# Fitting a nanobody to a DUF493 protein

A surface rich in charged and polar groups is already well served by water. A binder must replace the hydrogen bonds it displaces, accommodate the charges, and cover whatever nonpolar surface is available. That was the problem posed to a nanobody by this site on a DUF493 domain-containing protein from Flavobacteriaceae.

Target sequence: MKTEQELQEFYERLKNELLETTVFPTKYLYKFIIPNEDSKLVQLEEVFKGTDAKITIKDSSKAKYKGVSVEITLQNPDEVIAYYKAAGKVEGILSL

Starting nanobody: EVQLVESGGGLVQAGGSLRLSCVASGINIGDYSLAWYRQPPGNERDWVATIGTNYIVYADSVKGRFTVSRDNAKNTLYLQMNSLEPEDTATYYCWDNRNRIWGQGTLVTVSS

Modelled complex:
């Protein structure tokens, strides 16, 4: 579990890395791990509702967690961070 | 045809307030993820805020000073800007995340 300060430092580092390594607009791939609960999946899907995102769920039969991949075209590094922030509100989520 | 039309820009003194509007046509704004961006003179467009169907996220530089809202009946997205600083000077655009369409922009100038 990260503090708000640790999250802010992570986002700043990510933005700088993206500015140095990535040409925007780009197809960005999020990889999330969530508890295997329908409410968590719905919450995560709502983050990307109304966008061009393609969401893929890795089915595990009785696993405790679900893998969720989201491919979305983004305009700049701040937009990348915006979706990490929105997805981060899902309790128990891990962003890979 | 999807269109986004921004308005409400103008000249304002530092510390002042201004409300921008983005009127949409061709979509029902309540079903879409939208964003505000701004382009300072001579610079690239910077993200300001994203409003999803049930959440809002702000850039750190505007958090606490800017508020995004929508009025579904008027099919309009708003950006309320308070405590304006000269660094907020930019052309402001609304953005449709699904259709990938920009508005024409509205210029905000904040004088010292």
């Amino acid at each position: 579990m990260k503090t708000e300060q640790e999250l802010q430092e992570f986002y700043e580092r990510l933005k700088n890395e993206l500015l140095e390594t990535t040409v925007f607009p780009t197809k960005y791939l999020y990889k999330f791990i969530i508890p295997n609960e329908d409410s968590k999946l719905v919450q995560l899907e709502e983050v990307f509702k109304g966008t061009d995102a393609k969401i893929t769920i890795k089915d595990s039969s009785k696993a405790k967690y679900k893998g969720v991949s989201v491919e979305i075209t983004l305009q700049n590094p701040d937009e990348v961070i915006a979706y990490y922030k929105a997805a981060g509100k899902v309790e128990g989520i891990l962003s890979l | 045809e999807v269109q986004l039309v921004e308005s409400g820009g103008g000249l304002v003194q530092a510390g002042g307030s201004l409300r921008l509007s983005c009127v949409a046509s061709g979509i029902n704004i309540g079903d879409y993820s939208l964003a505000w961006y701004r382009q300072p003179p001579g610079n690239e467009r910077d993200w300001v805020a994203t409003i999803g169907t049930n959440y809002i996220v702000y850039a750190d530089s505007v958090k606490g000073r800017f508020t995004v809202s929508r009025d579904n009946a008027k099919n309009t997205l708003y950006l309320q800007m308070n405590s304006l600083e000269p660094e907020d000077t930019a052309t402001y655009y609304c953005w449709d995340n699904r259709n990938r369409i920009w508005g024409q922009g509205t210029l905000v100038t904040v004088s010292s």

All structures and binding outcomes here were predicted by computation, not measured in an experiment. Residues are numbered sequentially along each chain, without an antibody numbering scheme. Every mutation was in the binder, and each mutant was built from and compared with the baseline, the best design up to that point. The starting nanobody had no reliable pose on the target.

## 1. Tyr55 to Arg

With Tyr55 changed to Arg in CDR2, the target was predicted to be engaged worse than by the baseline. An aromatic ring gave way to a flexible, positive side chain. Neither design could be placed reliably, so contacts could not explain the decline.

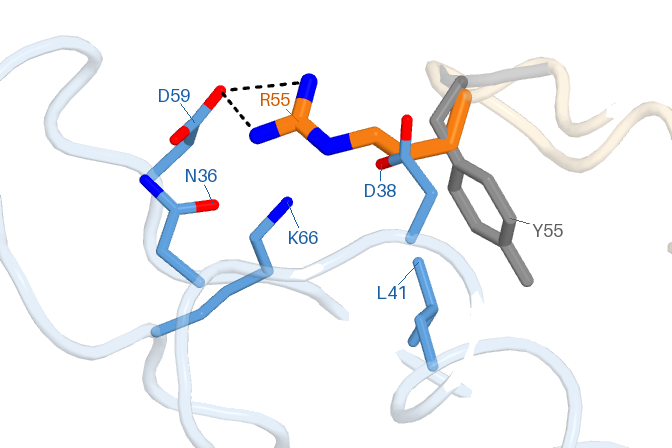
Tyr55 (gray) to Arg (orange), with the old binder laid onto the new pose and target Asn36, Asp38, Leu41, Asp59 and Lys66 in blue. These views use one predicted model apiece and draw its polar contacts as dashes; a bond that most other predictions lack is treated as absent in the text.

## 2. Asn54 to Asp and Asn97 to Arg

Following Asn54 to Asp in CDR2 and Asn97 to Arg in CDR3, the nanobody was expected to bind less tightly. Two neutral amides became charged groups. The pose remained uncertain, leaving no structural explanation, and the starting design stayed the baseline.

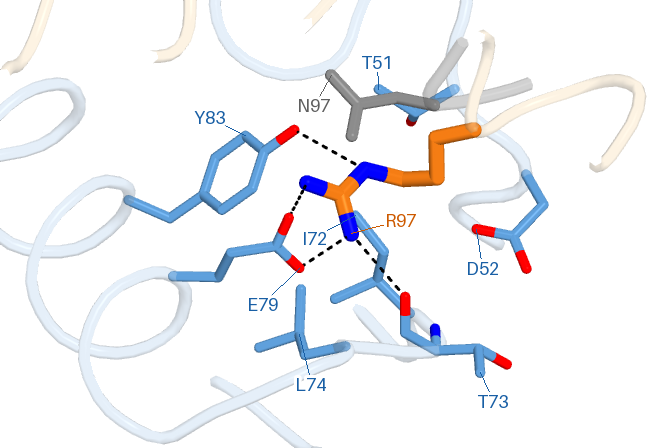
Asn97 to Arg, shown with target Thr51, Asp52, Ile72, Thr73 and Glu79.

## 3. Thr53 to Val and Arg98 to Lys

For Thr53 to Val in CDR2 together with Arg98 to Lys in CDR3, predicted binding improved greatly. A credible pose emerged, with Val53 resting against target Lys49 and Lys98 lying on target Gly50 and Thr51, all in one loop.

Valine replaces threonine's hydroxyl with a methyl group, and lysine has a smaller charged tip than arginine. Either change might have eased the fit against that loop, but their effects could not be separated. Both were carried forward.

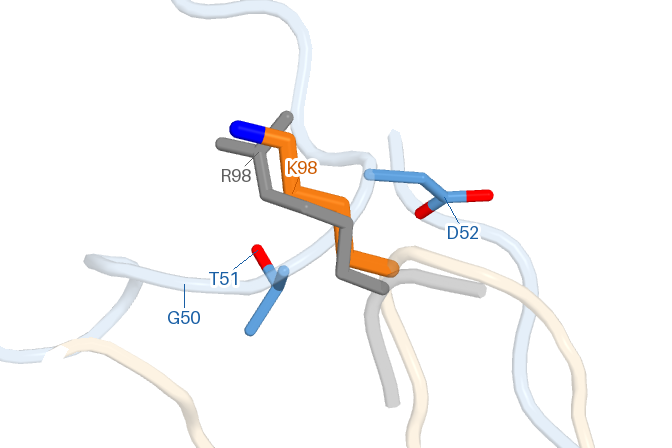
Arg98 to Lys, shown with target Gly50, Thr51 and Asp52.

## 4. Ile29 to Val and Asn97 to Gln

When Ile29 to Val in CDR1 and Asn97 to Gln were applied, predicted binding went up. Position 29 made no steady target contact before or after. Asn97 had lain against target Thr51 and hydrogen-bonded to the backbone of Asp52 and Thr73. Gln97 kept these interactions, reached target Ile72 and formed a further hydrogen bond to Asp52.

Glutamine's extra methylene plausibly supplied useful reach, although that mutation was not isolated. Both mutations entered the baseline.

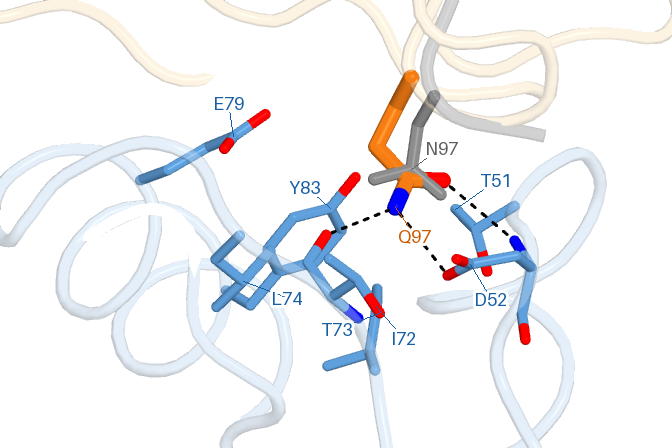
Asn97 to Gln, shown with target Thr51, Asp52, Ile72 and Thr73.

## 5. Lys98 to Tyr and Arg100 to Leu

With Lys98 to Tyr and Arg100 to Leu in place in CDR3, modelled engagement was far worse than the baseline's. Lys98 had covered target Gly50 and Thr51, while Arg100 had formed a salt bridge with target Asp52 and both touched and hydrogen-bonded to Thr73. The mutant had no dependable pose. Removing two positive charges near an acidic residue was a plausible cause.

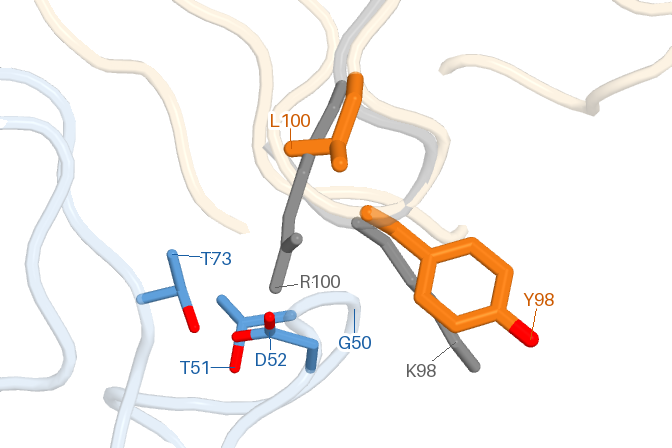
Lys98 to Tyr and Arg100 to Leu, laid onto the earlier pose with target Gly50, Thr51, Asp52 and Thr73.

## 6. Ser33 to Thr and Trp95 to Leu

Following Ser33 to Thr in CDR1 and Trp95 to Leu in CDR3, the nanobody was expected to bind about as tightly as the baseline. Thr33 kept serine's backbone hydrogen bond with target Gly50, exchanged a bond to Tyr83 for one to the Lys49 backbone, and met Thr51. Trp95 had rested on target Gln75 and hydrogen-bonded to Glu79, whereas Leu95 only grazed Gln75.

Elsewhere, Lys98 gained contact with target Asp52 and binder Val57 left target Ala86. Gains and losses may have cancelled, and neither mutation was kept.

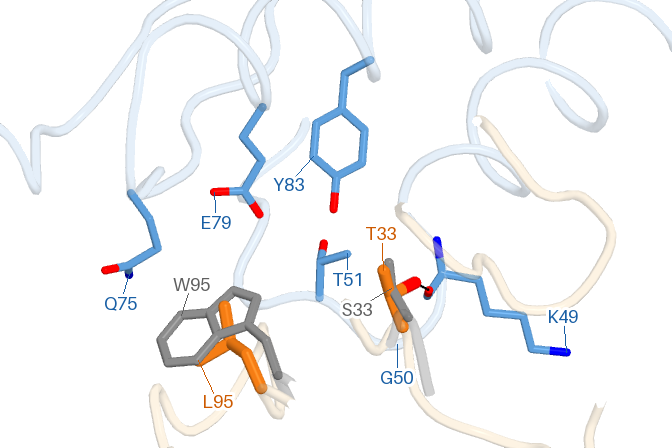
Ser33 to Thr and Trp95 to Leu, shown with target Lys49, Gly50, Thr51, Gln75, Glu79 and Tyr83.

## 7. Ser33 to Gly and Gln97 to Leu

In the case of Ser33 to Gly with Gln97 to Leu, predicted binding suffered badly, and no trustworthy pose remained. Glycine removed the hydroxyl that had bonded to target Tyr83, and leucine lacked the amide used at target Asp52 and Thr73. A hydrocarbon facing polar backbone could have been costly, as could a more flexible CDR1.

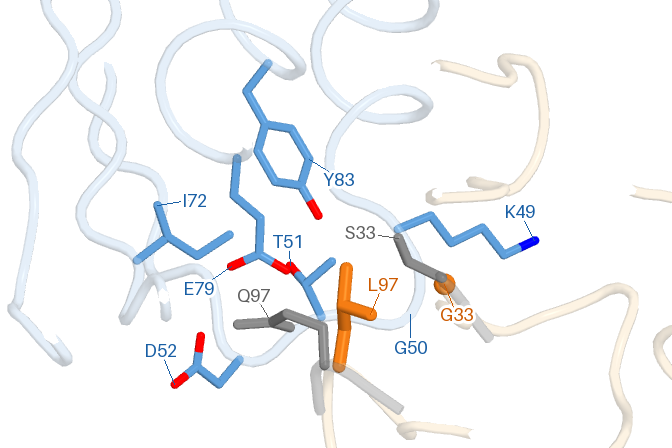
Gln97 to Leu and Ser33 to Gly, shown with target Gly50, Thr51, Asp52, Ile72 and Tyr83.

## 8. Tyr32 to Glu and Lys98 to Ile

When Tyr32 to Glu in CDR1 and Lys98 to Ile were applied, computed binding fell steeply. The nanobody adopted a different pose. Tyr32 had brushed target Gly50, but Glu32 found no lasting partner, and Ile98 lay against target Leu96 instead of Gly50 and Thr51. The new charge or the branched side chain may have disfavored the original fit.

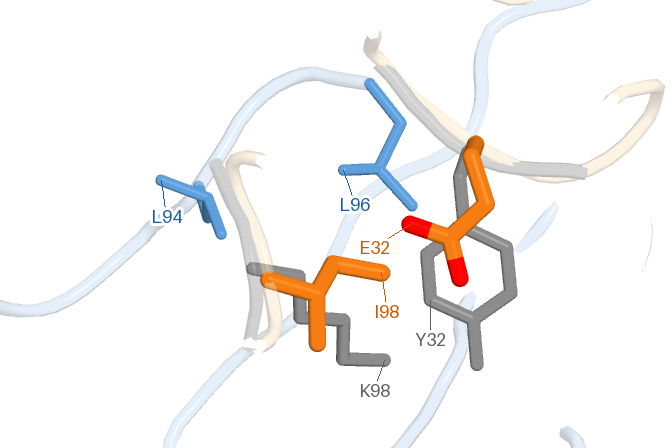
Lys98 to Ile and Tyr32 to Glu, with the old binder laid onto the new pose and target Leu94 and Leu96 drawn.

## 9. Ser33 to Pro

With Ser33 changed to Pro, the target was predicted to be engaged about as well as by the baseline. Proline, which has neither a hydroxyl nor a backbone NH, gave up the bonds to target Gly50 and Tyr83 and leaned on Thr51. Gln97 also lost its contacts with target Thr51 and Asp52.

In exchange, binder Tyr32, Trp47 and Asp60 settled against target Gly50, Lys85 and Gln8, respectively. This packing apparently offset the missing hydrogen bonds. The baseline retained Ser33.

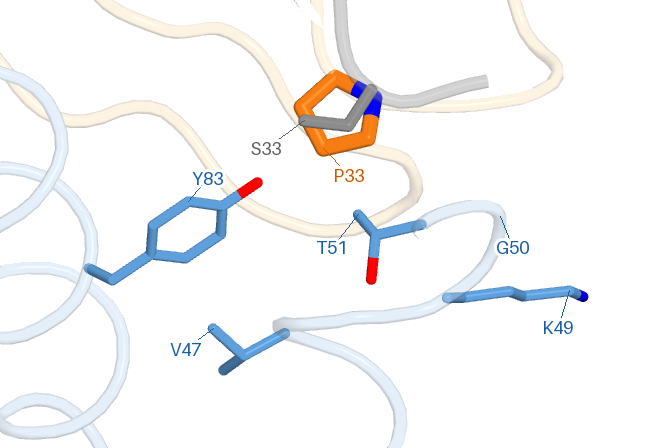
Ser33 to Pro, shown with target Val47, Lys49, Gly50, Thr51 and Tyr83.

## 10. Trp95 to Ser

Following Trp95 to Ser, the nanobody was expected to bind less tightly. Serine kept neither of tryptophan's partners, target Gln75 and Glu79. Gln97 now bonded to Glu79, and Arg100 reached Gln75 and the target Thr73 backbone, but hydrogen bonds from Ser33 to target Tyr83 and from Gln97 to target Asp52 disappeared.

Since leucine had been tolerated in mutant 6, bulk at position 95 may matter more than the indole's hydrogen bond, although Thr33 could have compensated there.

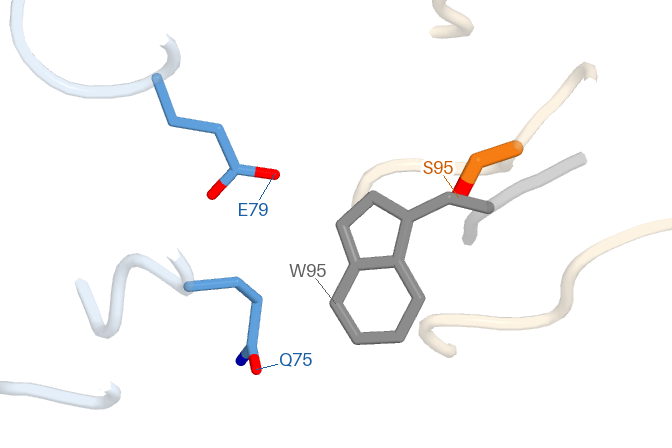
Trp95 to Ser, shown with target Gln75 and Glu79.

## 11. Tyr55 to Pro and Arg100 to Asn

For Tyr55 to Pro combined with Arg100 to Asn, predicted binding suffered greatly. Tyr55 had covered target Val47 and Ala86 and hydrogen-bonded to the Val47 backbone, while Pro55 merely skimmed target Lys89. Asn100 retained none of arginine's hold on target Asp52 and Thr73.

The pose shifted, bringing framework Tyr37 and Trp47 against target Gln75 and Glu79. Meanwhile, Asn54 lost its bond to target Glu46, and Val57 left target Lys85 and Ala86. Losing the ring, the salt bridge or both could have caused the slip.

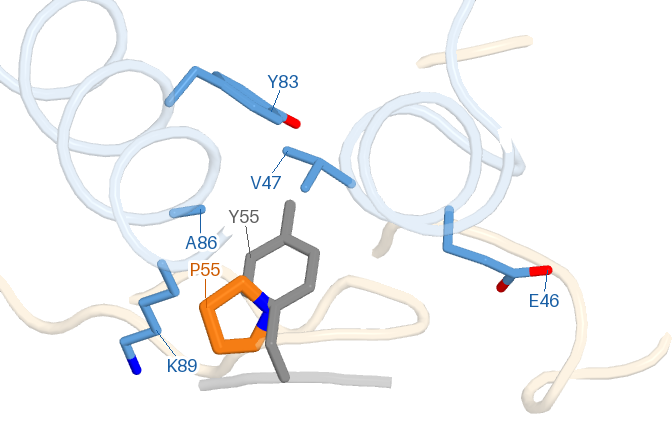
Tyr55 to Pro, shown with target Glu46, Val47, Tyr83, Ala86 and Lys89.

## 12. Tyr32 to Phe and Lys98 to Leu

Once Tyr32 to Phe and Lys98 to Leu were introduced, computed binding dropped sharply, and the nanobody could no longer be placed with confidence. Tyr32 had made only glancing contact with target Gly50, so suspicion fell more naturally on the loss of Lys98 from Gly50 and Thr51. Leucine offers hydrocarbon without lysine's charge or reach, but the paired mutations left the cause unproven.

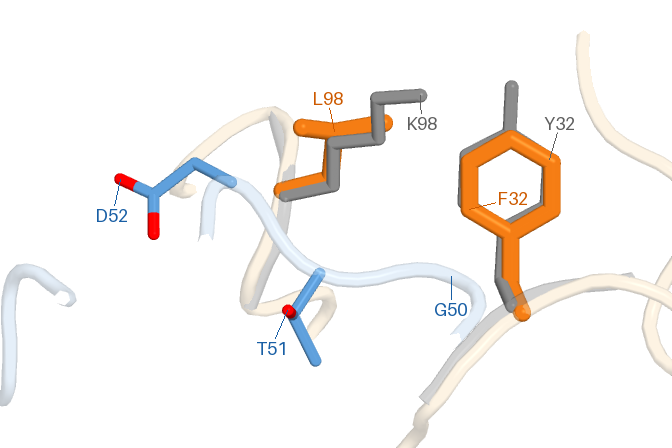
Lys98 to Leu and Tyr32 to Phe, laid onto the earlier pose with target Gly50, Thr51 and Asp52.

## 13. Val57 to Thr and Lys98 to Glu

With Val57 to Thr in CDR2 and Lys98 to Glu in place, predicted engagement was far worse than the baseline's. No convincing pose was found. Threonine introduced a hydroxyl where valine had rested on target Lys85 and Ala86, and glutamate reversed the charge near target Asp52. Poorer packing and charge repulsion were both reasonable explanations.

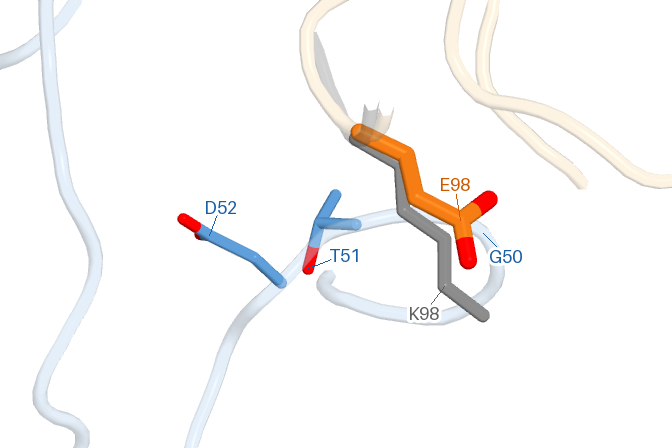
Lys98 to Glu, laid onto the earlier pose with target Gly50, Thr51 and Asp52.

## 14. Val53 to Gln

Following Val53 to Gln, the nanobody was expected to bind about as tightly as before. Both side chains lay against target Lys49, whose methylene groups can accept contact from differently shaped partners. Position 53 therefore seemed not to require a strictly nonpolar residue. Valine stayed in the baseline.

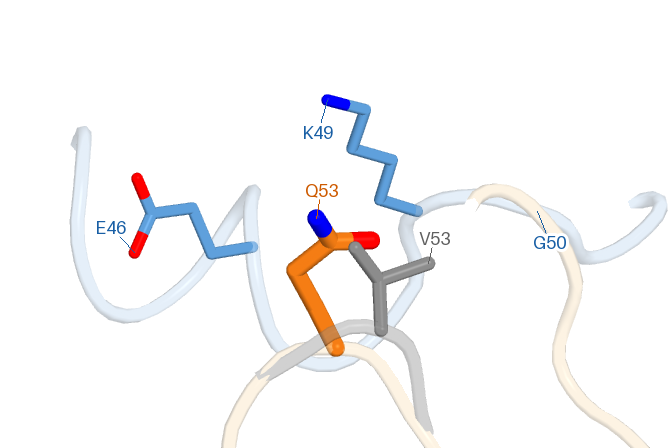
Val53 to Gln, shown with target Glu46, Lys49 and Gly50.

## 15. Asp31 to Glu and Lys98 to Tyr

In the case of Asp31 to Glu in CDR1 with Lys98 to Tyr, predicted binding suffered. Either acid at position 31 only brushed target Gly50. Tyr98 lay on target Thr51 and Asp52 instead of Gly50 and Thr51, perhaps a poor trade for lysine's charge.

The decline was milder than in mutant 5, which also carried Tyr98. This suggested that losing Arg100 had added to the damage there.

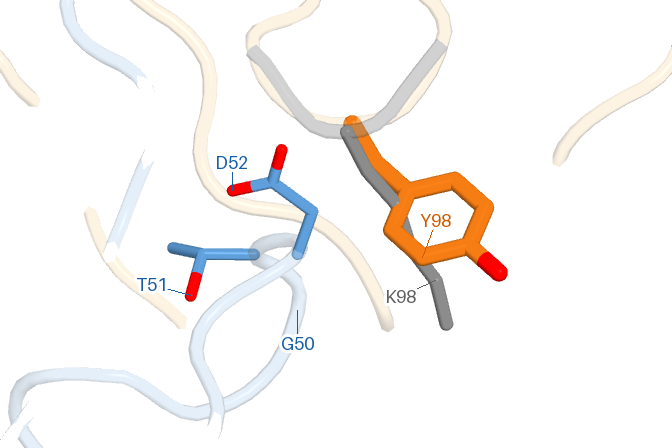
Lys98 to Tyr, shown with target Gly50, Thr51 and Asp52.

## 16. Tyr55 to Phe

When Tyr55 to Phe was applied, predicted binding rose greatly. Removing the hydroxyl eliminated the hydrogen bond to the target Val47 backbone, yet the ring stayed against Val47 and Ala86 and now also met Tyr83. The gain came despite the loss of Val57's contact with target Ala86 and of a salt bridge between binder Asp60 and target Lys85.

A buried hydroxyl must shed water and meet strict geometric demands. Without it, the ring probably settled more comfortably into this nonpolar patch. The single mutation earned the credit and joined the baseline.

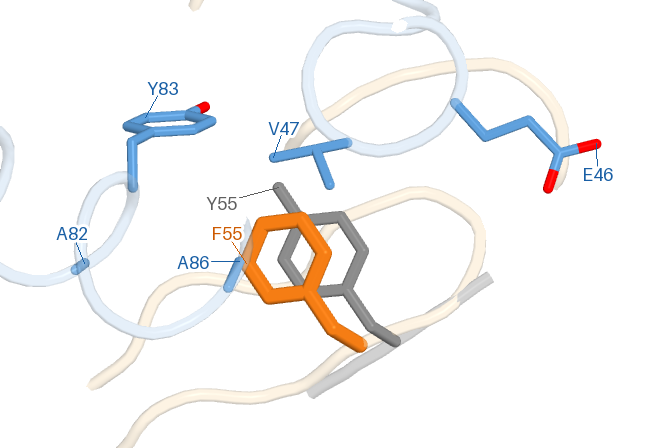
Tyr55 to Phe, shown with target Glu46, Val47, Ala82, Tyr83 and Ala86.

## 17. Ser33 to Pro and Phe55 to Ile

With Ser33 to Pro and Phe55 to Ile in place, modelled engagement was far worse than the new baseline's, and the pose became unreliable. Proline alone had been tolerated in mutant 9, albeit alongside Tyr55, making isoleucine the likelier cause. Its short, branched side chain may have been unable to span target Val47, Tyr83 and Ala86 as the flat ring had.

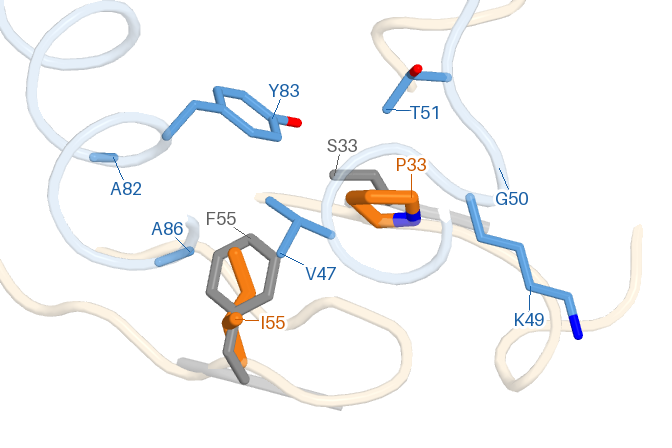
Phe55 to Ile and Ser33 to Pro, laid onto the earlier pose with target Val47, Gly50, Thr51, Tyr83 and Ala86.

## 18. Ser33 to Tyr and Arg100 to Asp

Following Ser33 to Tyr and Arg100 to Asp, the nanobody was expected to bind far less tightly. Tyr33 kept the backbone bond with target Gly50 and lost the bond to Tyr83, instead touching Thr51 and Glu79 and bonding to the latter. Asp31 gained packing and a salt bridge with target Lys49, and Tyr32 settled on Gly50.

However, Asp100 lost arginine's contacts with target Asp52 and Thr73, framework Tyr37 lost its bonds to target Asn76 and Glu79, and Trp47 left target Ala82. The added CDR1 contacts apparently could not repay these losses.

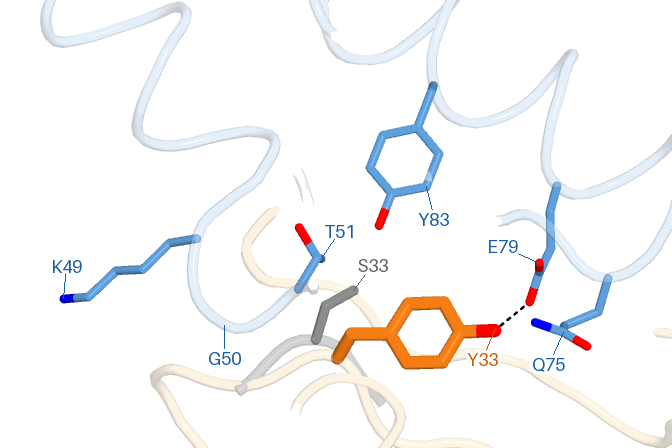
Ser33 to Tyr, shown with target Lys49, Gly50, Thr51, Glu79 and Tyr83.

## What this target wants from a binder

The best design was mutant 16, carrying Ile29 to Val, Thr53 to Val, Tyr55 to Phe, Asn97 to Gln and Arg98 to Lys. It had a confidently modelled interface and far better predicted binding than the start.

Final nanobody: EVQLVESGGGLVQAGGSLRLSCVASGINVGDYSLAWYRQPPGNERDWVATIGVNFIVYADSVKGRFTVSRDNAKNTLYLQMNSLEPEDTATYYCWDQKNRIWGQGTLVTVSS

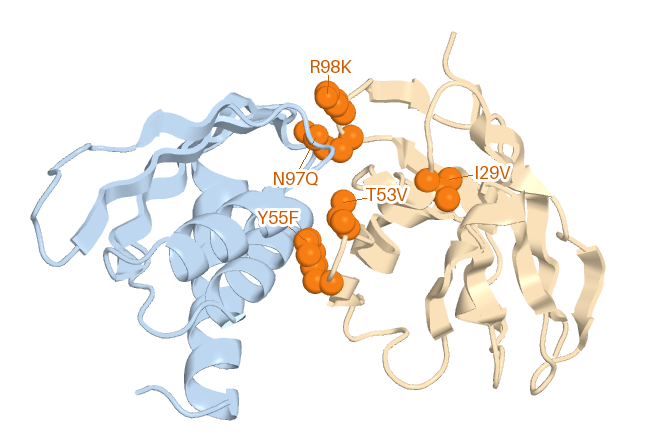
The whole final complex, with the target pale blue, the binder pale orange and side chains that differ from the start as orange spheres.

The predictions most clearly favored phenylalanine at binder position 55, against target Val47, Tyr83 and Ala86. In CDR3 they favored a bulky residue at 95 over target Gln75, glutamine at 97 for the backbone of Asp52 and Thr73, lysine at 98 along Gly50 and Thr51, and arginine at 100 to pair with Asp52. The last three preferences rested on paired mutations.

Positions 33 and 53 were more forgiving, accepting proline and glutamine, respectively. Further support came from binder Asn54 at target Glu46 and Val57 at target Ala82. Binder Tyr37, Trp47 and Thr50 contacted the target between Asn76 and Tyr83 but were never varied.

The predictions argued against shrinking Trp95 to serine, removing the ring at 55, placing leucine at 97, or removing or reversing the positive charges at 98 and 100. Overall, they favored a plain aromatic ring on the target's nonpolar patch, with hydrogen-bonding and positive side chains around its Asp52 loop.